Biochemist: Which surface does this nanobody cover? The target is a bacterial KANL3/Tex30 alpha/beta hydrolase-like domain-containing protein.

Target sequence: MNTFILPGYSSSNKEWLEQCSTSISVDGFIRPVYWDHWKDEKEIFDAKEKANLIARHSKGDKVNIIAKSIGTIVASLVINQIPDQINKVIFCGIPLNDINSLEKKIILDSIAKIDKAKIICLQNNKDPHGDESQVKDFLSDSIEIKIKEADNHSYNYFKDFNDFLNS

Starting nanobody: QVQLVEYGGGSVQAGGYLRLSCVASGSISSISSTGWYRQAPGKERELVASIFRSGLTEYADSVKGRFTISRDNAKNTVYLQMNSLKPEDTAVYYCAAIRFGLQSKIYWGQGTQVTVSS

Folding the sequences together gives this model.
Amino acid sequence: MNTFILPGYSSSNKEWLEQCSTSISVDGFIRPVYWDHWKDEKEIFDAKEKANLIARHSKGDKVNIIAKSIGTIVASLVINQIPDQINKVIFCGIPLNDINSLEKKIILDSIAKIDKAKIICLQNNKDPHGDESQVKDFLSDSIEIKIKEADNHSYNYFKDFNDFLNS
Amino acid sequence: QVQLVEYGGGSVQAGGYLRLSCVASGSISSISSTGWYRQAPGKERELVASIFRSGLTEYADSVKGRFTISRDNAKNTVYLQMNSLKPEDTAVYYCAAIRFGLQSKIYWGQGTQVTVSS
Repeated sequence: MNTFILPGYSSSNKEWLEQCSTSISVDGFIRPVYWDHWKDEKEIFDAKEKANLIARHSKGDKVNIIAKSIGTIVASLVINQIPDQINKVIFCGIPLNDINSLEKKIILDSIAKIDKAKIICLQNNKDPHGDESQVKDFLSDSIEIKIKEADNHSYNYFKDFNDFLNS
Repeated sequence: QVQLVEYGGGSVQAGGYLRLSCVASGSISSISSTGWYRQAPGKERELVASIFRSGLTEYADSVKGRFTISRDNAKNTVYLQMNSLKPEDTAVYYCAAIRFGLQSKIYWGQGTQVTVSS
């Protein structure tokens, strides 16, 4: 079992990634993913390239995914490539205010390829990147949405992550 | 490509105010958000405020209630109104625009110096 942790875009997410990595307790390997543009700001972030690398790394093994913000696009591309290998997926902070109809369709297509019991969305109700009403309209009743009382994009809900991954 | 030019930096006494402007040009229709970052000497560049295409805003805790970000779409300009300035607000302020999605990139302006004297 490989558990991939896919952070948000900015390098400030490095702290979240490391805290999440040390807080998760699941069988197998914990795979925190560091984005290349954190080291070289000339790098263009290419979600399909990142998803291809993750799918290749997971060959033959079951996969958990914890994905935040831009990481939810990468996760969706991974799910679309290897749906039969997906064990459990956590989305947090789907960046609905930042993405277009193509990226939105990619996310919805990915959710449709796996059992809805395998995926949960954690959502801060006043997240500036996409609020409670936006995420509920977008996902409808396709998967479980767990609402949190917060006005930020931080998602430090590591206990909830463990509870879902071990459920 | 996106080009960003900052205006309005300068020197001011503590308790004063400044207004920064960021004028965007080029392929701006794909921009998801525009914001202000700052970098003081010897420190990391930090987010100050962002405004999303939707009109929603985000602020660093250190500036909430003192700074206001706004946008004029007709002029492709984003503003940062900085009130109740403190010496710790002294930094180079950078405008940044983010194209977010399948290919994501941040575009930076040249920066404008803000100096707050005690």

Structural biologist: A patch of loops and helices. Numbering each chain sequentially, CDR3 lies against target Y9, F45 to A47, I70 and the helix bearing E103. CDR2 covers target P128 and H129, and CDR1 reaches target D98. All structures and binding outcomes here are computed, with no experimental test.

Biochemist: Taking the starting nanobody as the reference, what does F52L/I106F do?

Structural biologist: It ranks lower. Binder F52, in CDR2, rests on target D98, P128 and H129, while binder I106, in CDR3, grazes target Y9. The variant has no reliable pose, so neither substitution can be singled out.

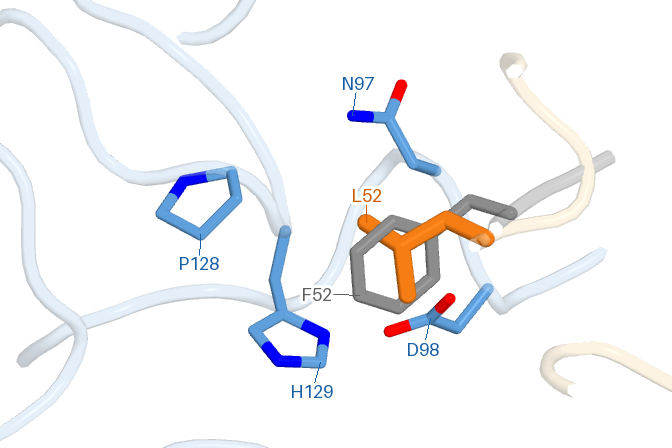
F52L near target N97, D98, P128 and H129, with the old side chain gray, the new one orange and target residues blue. Each close-up shows one of several predicted models, with close polar atoms joined by dashes; the text goes by what most predictions agree on, which may be fewer bonds.

Biochemist: And F100A/S104E, both in CDR3?

Structural biologist: Predicted binding is much weaker. Binder F100 contacts target Y9, I70, P95, D98 and I99; binder S104 sits against target Y9 and F45, pairing backbones with F45. Removing a ring and adding charge beside aromatics could both hurt, but the variant's placement is uncertain.

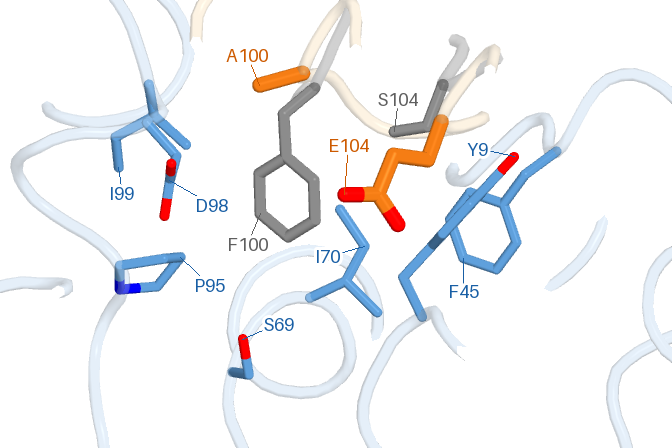
F100A/S104E laid onto the earlier pose, near target Y9, F45, I70 and D98.

Biochemist: What about F52Y/G101T?

Structural biologist: This ranks far lower, with no dependable pose. Binder G101, in CDR3, skims target F45, I70, I73 and E103, possibly leaving little room for threonine. The hydroxyl added at binder 52 could also contribute.

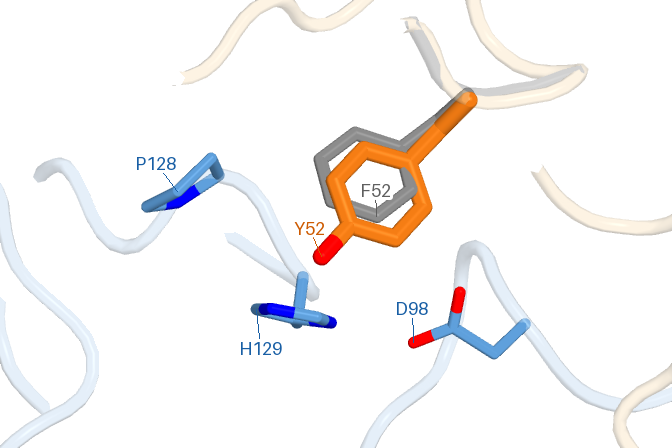
F52Y laid onto the earlier pose, beside target D98, P128 and H129.

Biochemist: S104A alone?

Structural biologist: Predicted binding is weaker. Only a hydroxyl is removed, suggesting that it matters beside target Y9 and F45. The serine's hydrogen bond to F45 uses its backbone, though, and the variant's pose is unresolved, so contacts don't explain the loss.

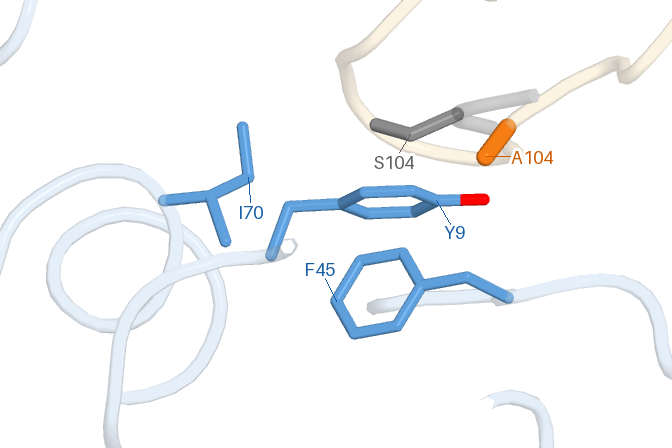
S104A beside target Y9, F45 and I70.

Biochemist: How does L102F/I106W fare?

Structural biologist: It falls far below the reference. Binder L102 nestles against the target's L102, E103 and I106, and its backbone hydrogen-bonds to target A47 and E103. Either larger ring might disrupt CDR3's fit, but no trustworthy pose emerges.

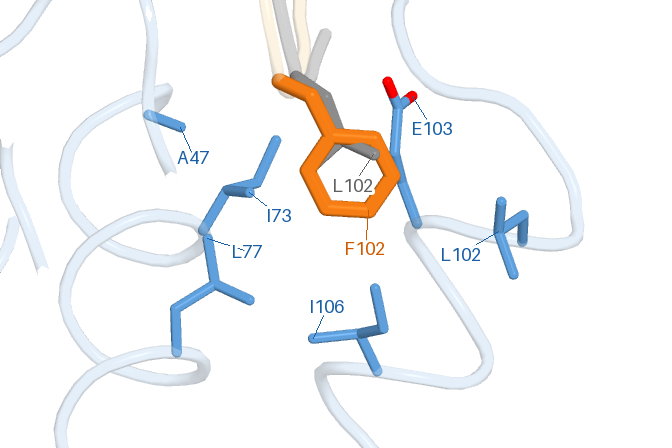
L102F among target A47, L102, E103 and I106.

Biochemist: And Q103L, in CDR3?

Structural biologist: Predicted binding is stronger, making this the reference. Glutamine hydrogen-bonds to target D46; leucine gives that up but lies against both D46 and target I44. Nonpolar contact seems worth more here than the polar bond. Binder F52 also gains contact with target N97, and binder L102 with target K48.

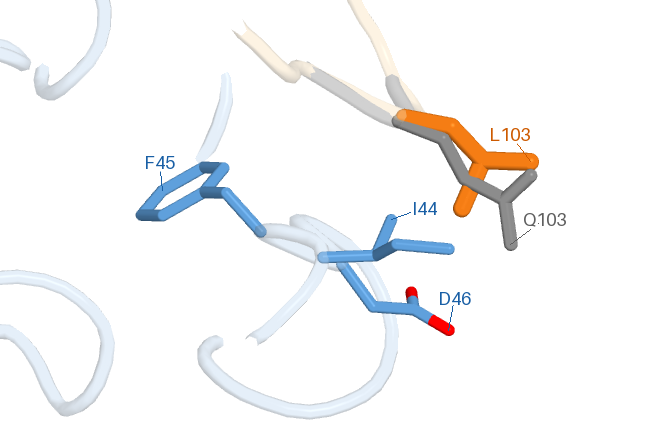
Q103L beside target I44, F45 and D46.

Biochemist: What happens with F100L/I106T?

Structural biologist: It ranks higher, and both substitutions carry forward. Binder L100 touches target Y9 and D98, giving up the phenylalanine's contacts with I70, P95 and I99. Where isoleucine only brushed Y9, binder T106 hydrogen-bonds to it through side chain and backbone.

Elsewhere, binder framework R45 forms a salt bridge with target E41, and binder R53 and S54 bond to the backbones of target N97 and P128, respectively. Binder S32 loses its bond to target D98's backbone, and binder F52 leaves N97 and D98. The nanobody apparently resettles, and the credit belongs to the pair.

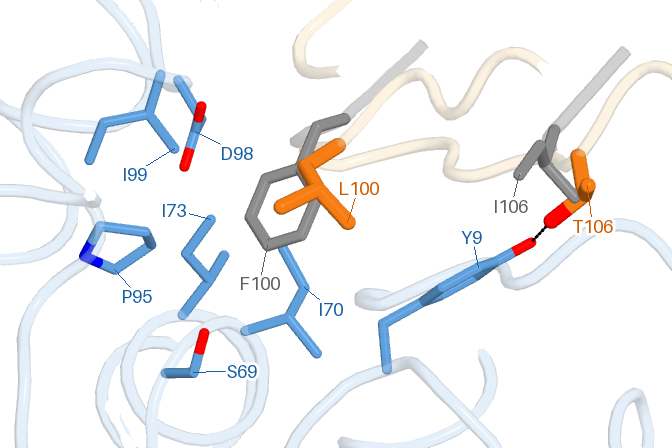
F100L/I106T near target Y9, I70, P95, D98 and I99.

Biochemist: What does S104L do?

Structural biologist: Predicted binding is much weaker, and the pose is uncertain. Target Y9 and F45 might seem inviting to leucine, but with alanine also ranking lower, I infer that this spot prefers something both small and polar.

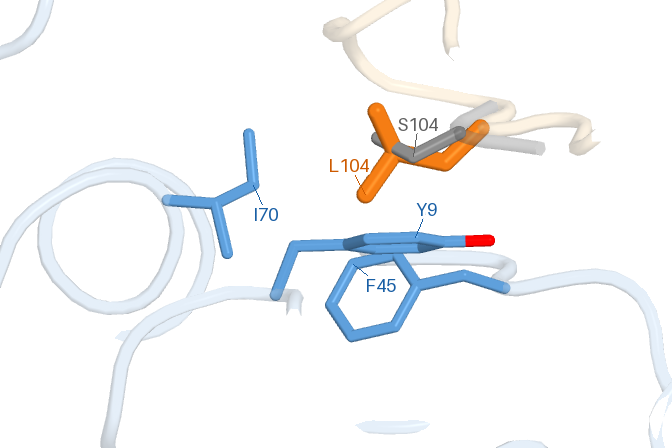
S104L beside target Y9, F45 and I70.

Biochemist: And R53K/K105R?

Structural biologist: This ranks higher and becomes the reference. In CDR2, K53 keeps arginine's bond to the target N97 backbone. In CDR3, R105 rests on target I44, which lysine hardly reached, and binder S32 gains a hydrogen bond to target D98. Both substitutions preserve charge, so the benefit probably reflects fit, though their shares are unknown.

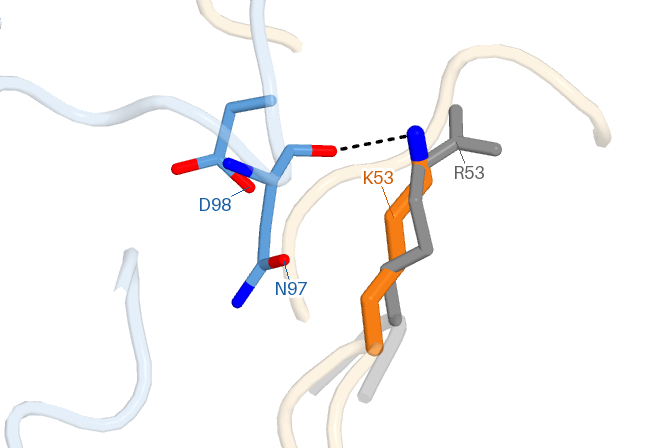
R53K near target N97 and D98.

Biochemist: What about I28V/S54N?

Structural biologist: The ranking is about the same, and the reference stays. Binder 28, in CDR1, has no persistent target contact with either side chain. Binder N54 bonds to the target P128 backbone as serine does, while binder S32 loses its bond to target D98.

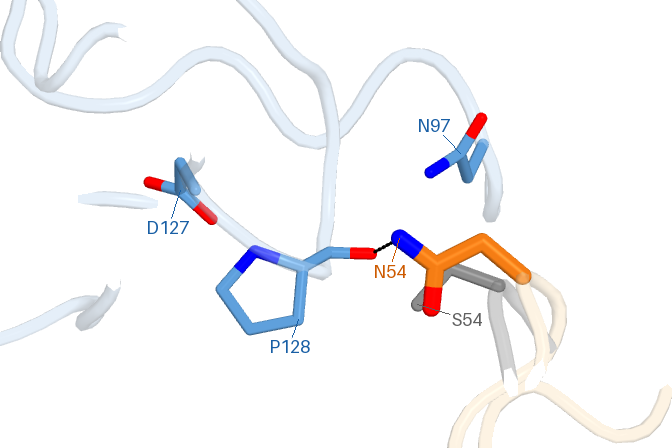
S54N near target N97, D127 and P128.

Biochemist: And S54N by itself?

Structural biologist: Predicted binding is essentially unchanged, so serine stays. Either polar residue supplies the bond to target P128, and the two results suggest that I28V matters little.

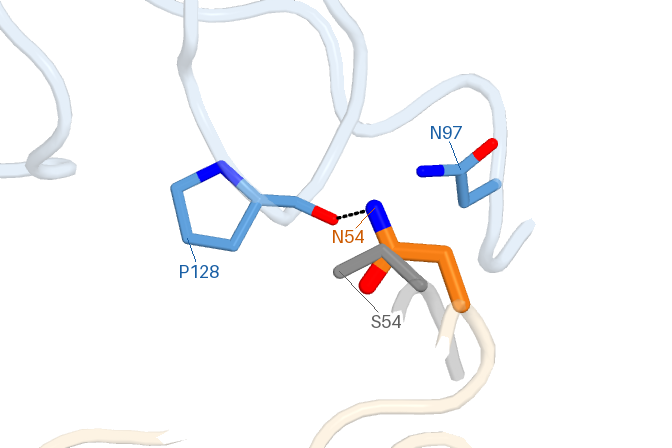
S54N beside target N97 and P128.

Biochemist: How does S32N/S104N compare?

Structural biologist: It ranks far lower. Binder N32 now bonds to target D98's backbone. Binder N104 keeps serine's contacts, reaches target I70 and adds a bond to target F45's backbone, while binder R105's backbone bonds to target Y9. Yet binder K53 and S54 lose their bonds, and binder L103 leaves target I44. Local gains may come at the expense of the wider fit.

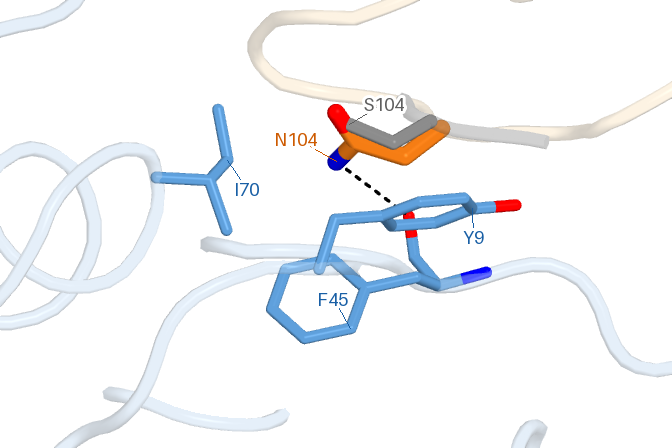
S104N beside target Y9, F45 and I70.

Biochemist: What of L56F/G101Y?

Structural biologist: Predicted binding is much weaker. Binder F56, in CDR2, rests on target P128 as leucine does. Binder Y101 meets target N100 instead of glycine's neighbors I70, I73 and E103. The R105 bond to target Y9 appears again, but binder S32, K53 and S54 lose theirs. I suspect the tyrosine displaces the nanobody, although it isn't isolated.

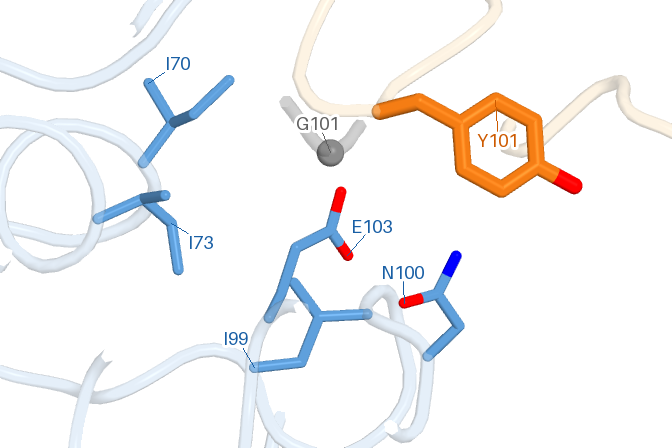
G101Y near target I70, I73, N100 and E103.

Biochemist: And F52W/S104R?

Structural biologist: This ranks far below the reference. At binder 52, tryptophan keeps target H129 but trades P128 for D98. Binder R104 retains serine's contacts, adding target I70, a bond to target D98's backbone and a salt bridge with target E103. Meanwhile binder S32 leaves D98, and binder K53 loses its bond to target N97. Accommodating the extra bulk may cost more than the salt bridge returns.

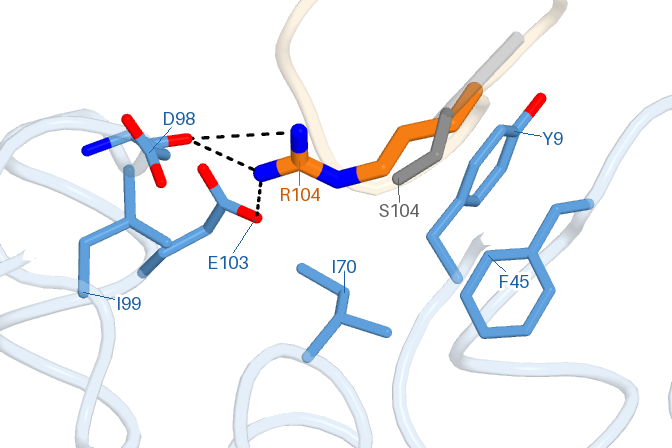
S104R among target Y9, F45, I70, D98 and E103.

Biochemist: What does L100F/L103M give?

Structural biologist: Weaker predicted binding. Binder F100 regains target I70, P95 and I99, and binder L102 regains the target's L102, but binder M103 keeps only target D46, losing I44. Binder S32 switches to target D98's backbone, and binder K53 and S54 lose their bonds. That partly reverses the F100L/I106T shift, hinting that leucine at 100 lets CDR2 settle, though methionine may contribute to the drop.

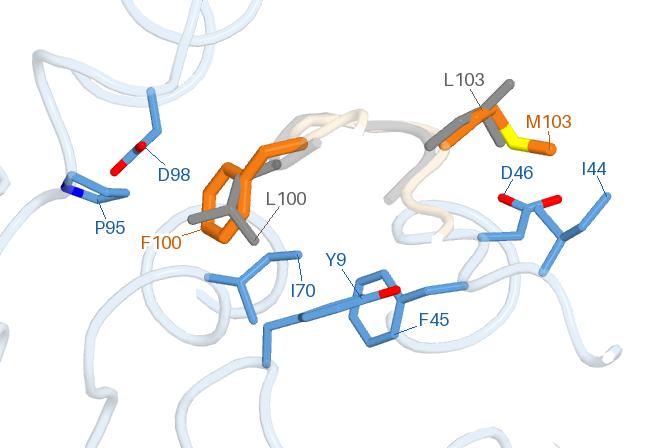
L100F/L103M near target Y9, I44, D46, I70 and D98.

Biochemist: And S54A/G101I?

Structural biologist: It ranks far lower, without a credible pose. Binder A54 has no hydroxyl to offer the target P128 backbone, and binder I101 may crowd target I70, I73 and E103. Their effects can't be separated.

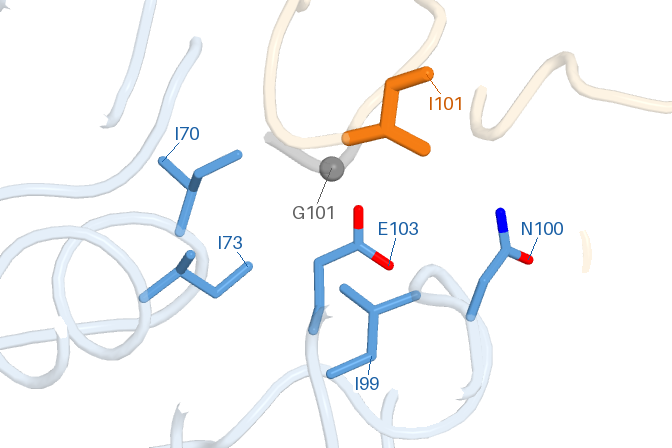
G101I near target I70, I73, N100 and E103.

Biochemist: Which design is best overall?

Structural biologist: The one carrying R53K/F100L/Q103L/K105R/I106T. It ranks far above the start, with a confidently predicted interface.

Final nanobody: QVQLVEYGGGSVQAGGYLRLSCVASGSISSISSTGWYRQAPGKERELVASIFKSGLTEYADSVKGRFTISRDNAKNTVYLQMNSLKPEDTAVYYCAAIRLGLLSRTYWGQGTQVTVSS

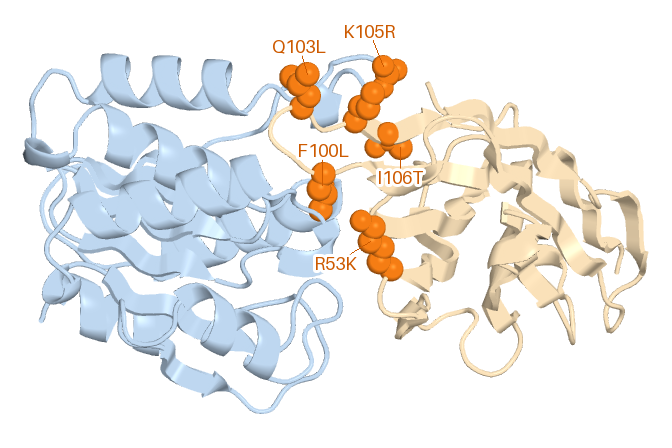
The whole final complex, with the target pale blue, the binder pale orange and side chains that differ from the start as orange spheres.

Biochemist: So what does this target want from a binder?

Structural biologist: The predictions favor a close-fitting CDR3, with backbone bonds from binder L102 and S104 to target A47 and F45. They favor leucine at binder 103 against target I44, and small, polar serine at 104. Binder L100 with T106 suits target Y9, and K53 with R105 suits target N97 and I44, each supported as a pair.

Around that core, the favored design holds target P128 with binder F52, L56 and serine or asparagine at 54. Binder S32 meets target D98, and framework R45 and W108 meet target E41.

Avoid replacing binder S104, and be wary of changing G101, F52 or L102, although those three change only alongside other substitutions. In these models, a larger side chain that adds local contacts often accompanies lost hydrogen bonds elsewhere and a lower rank.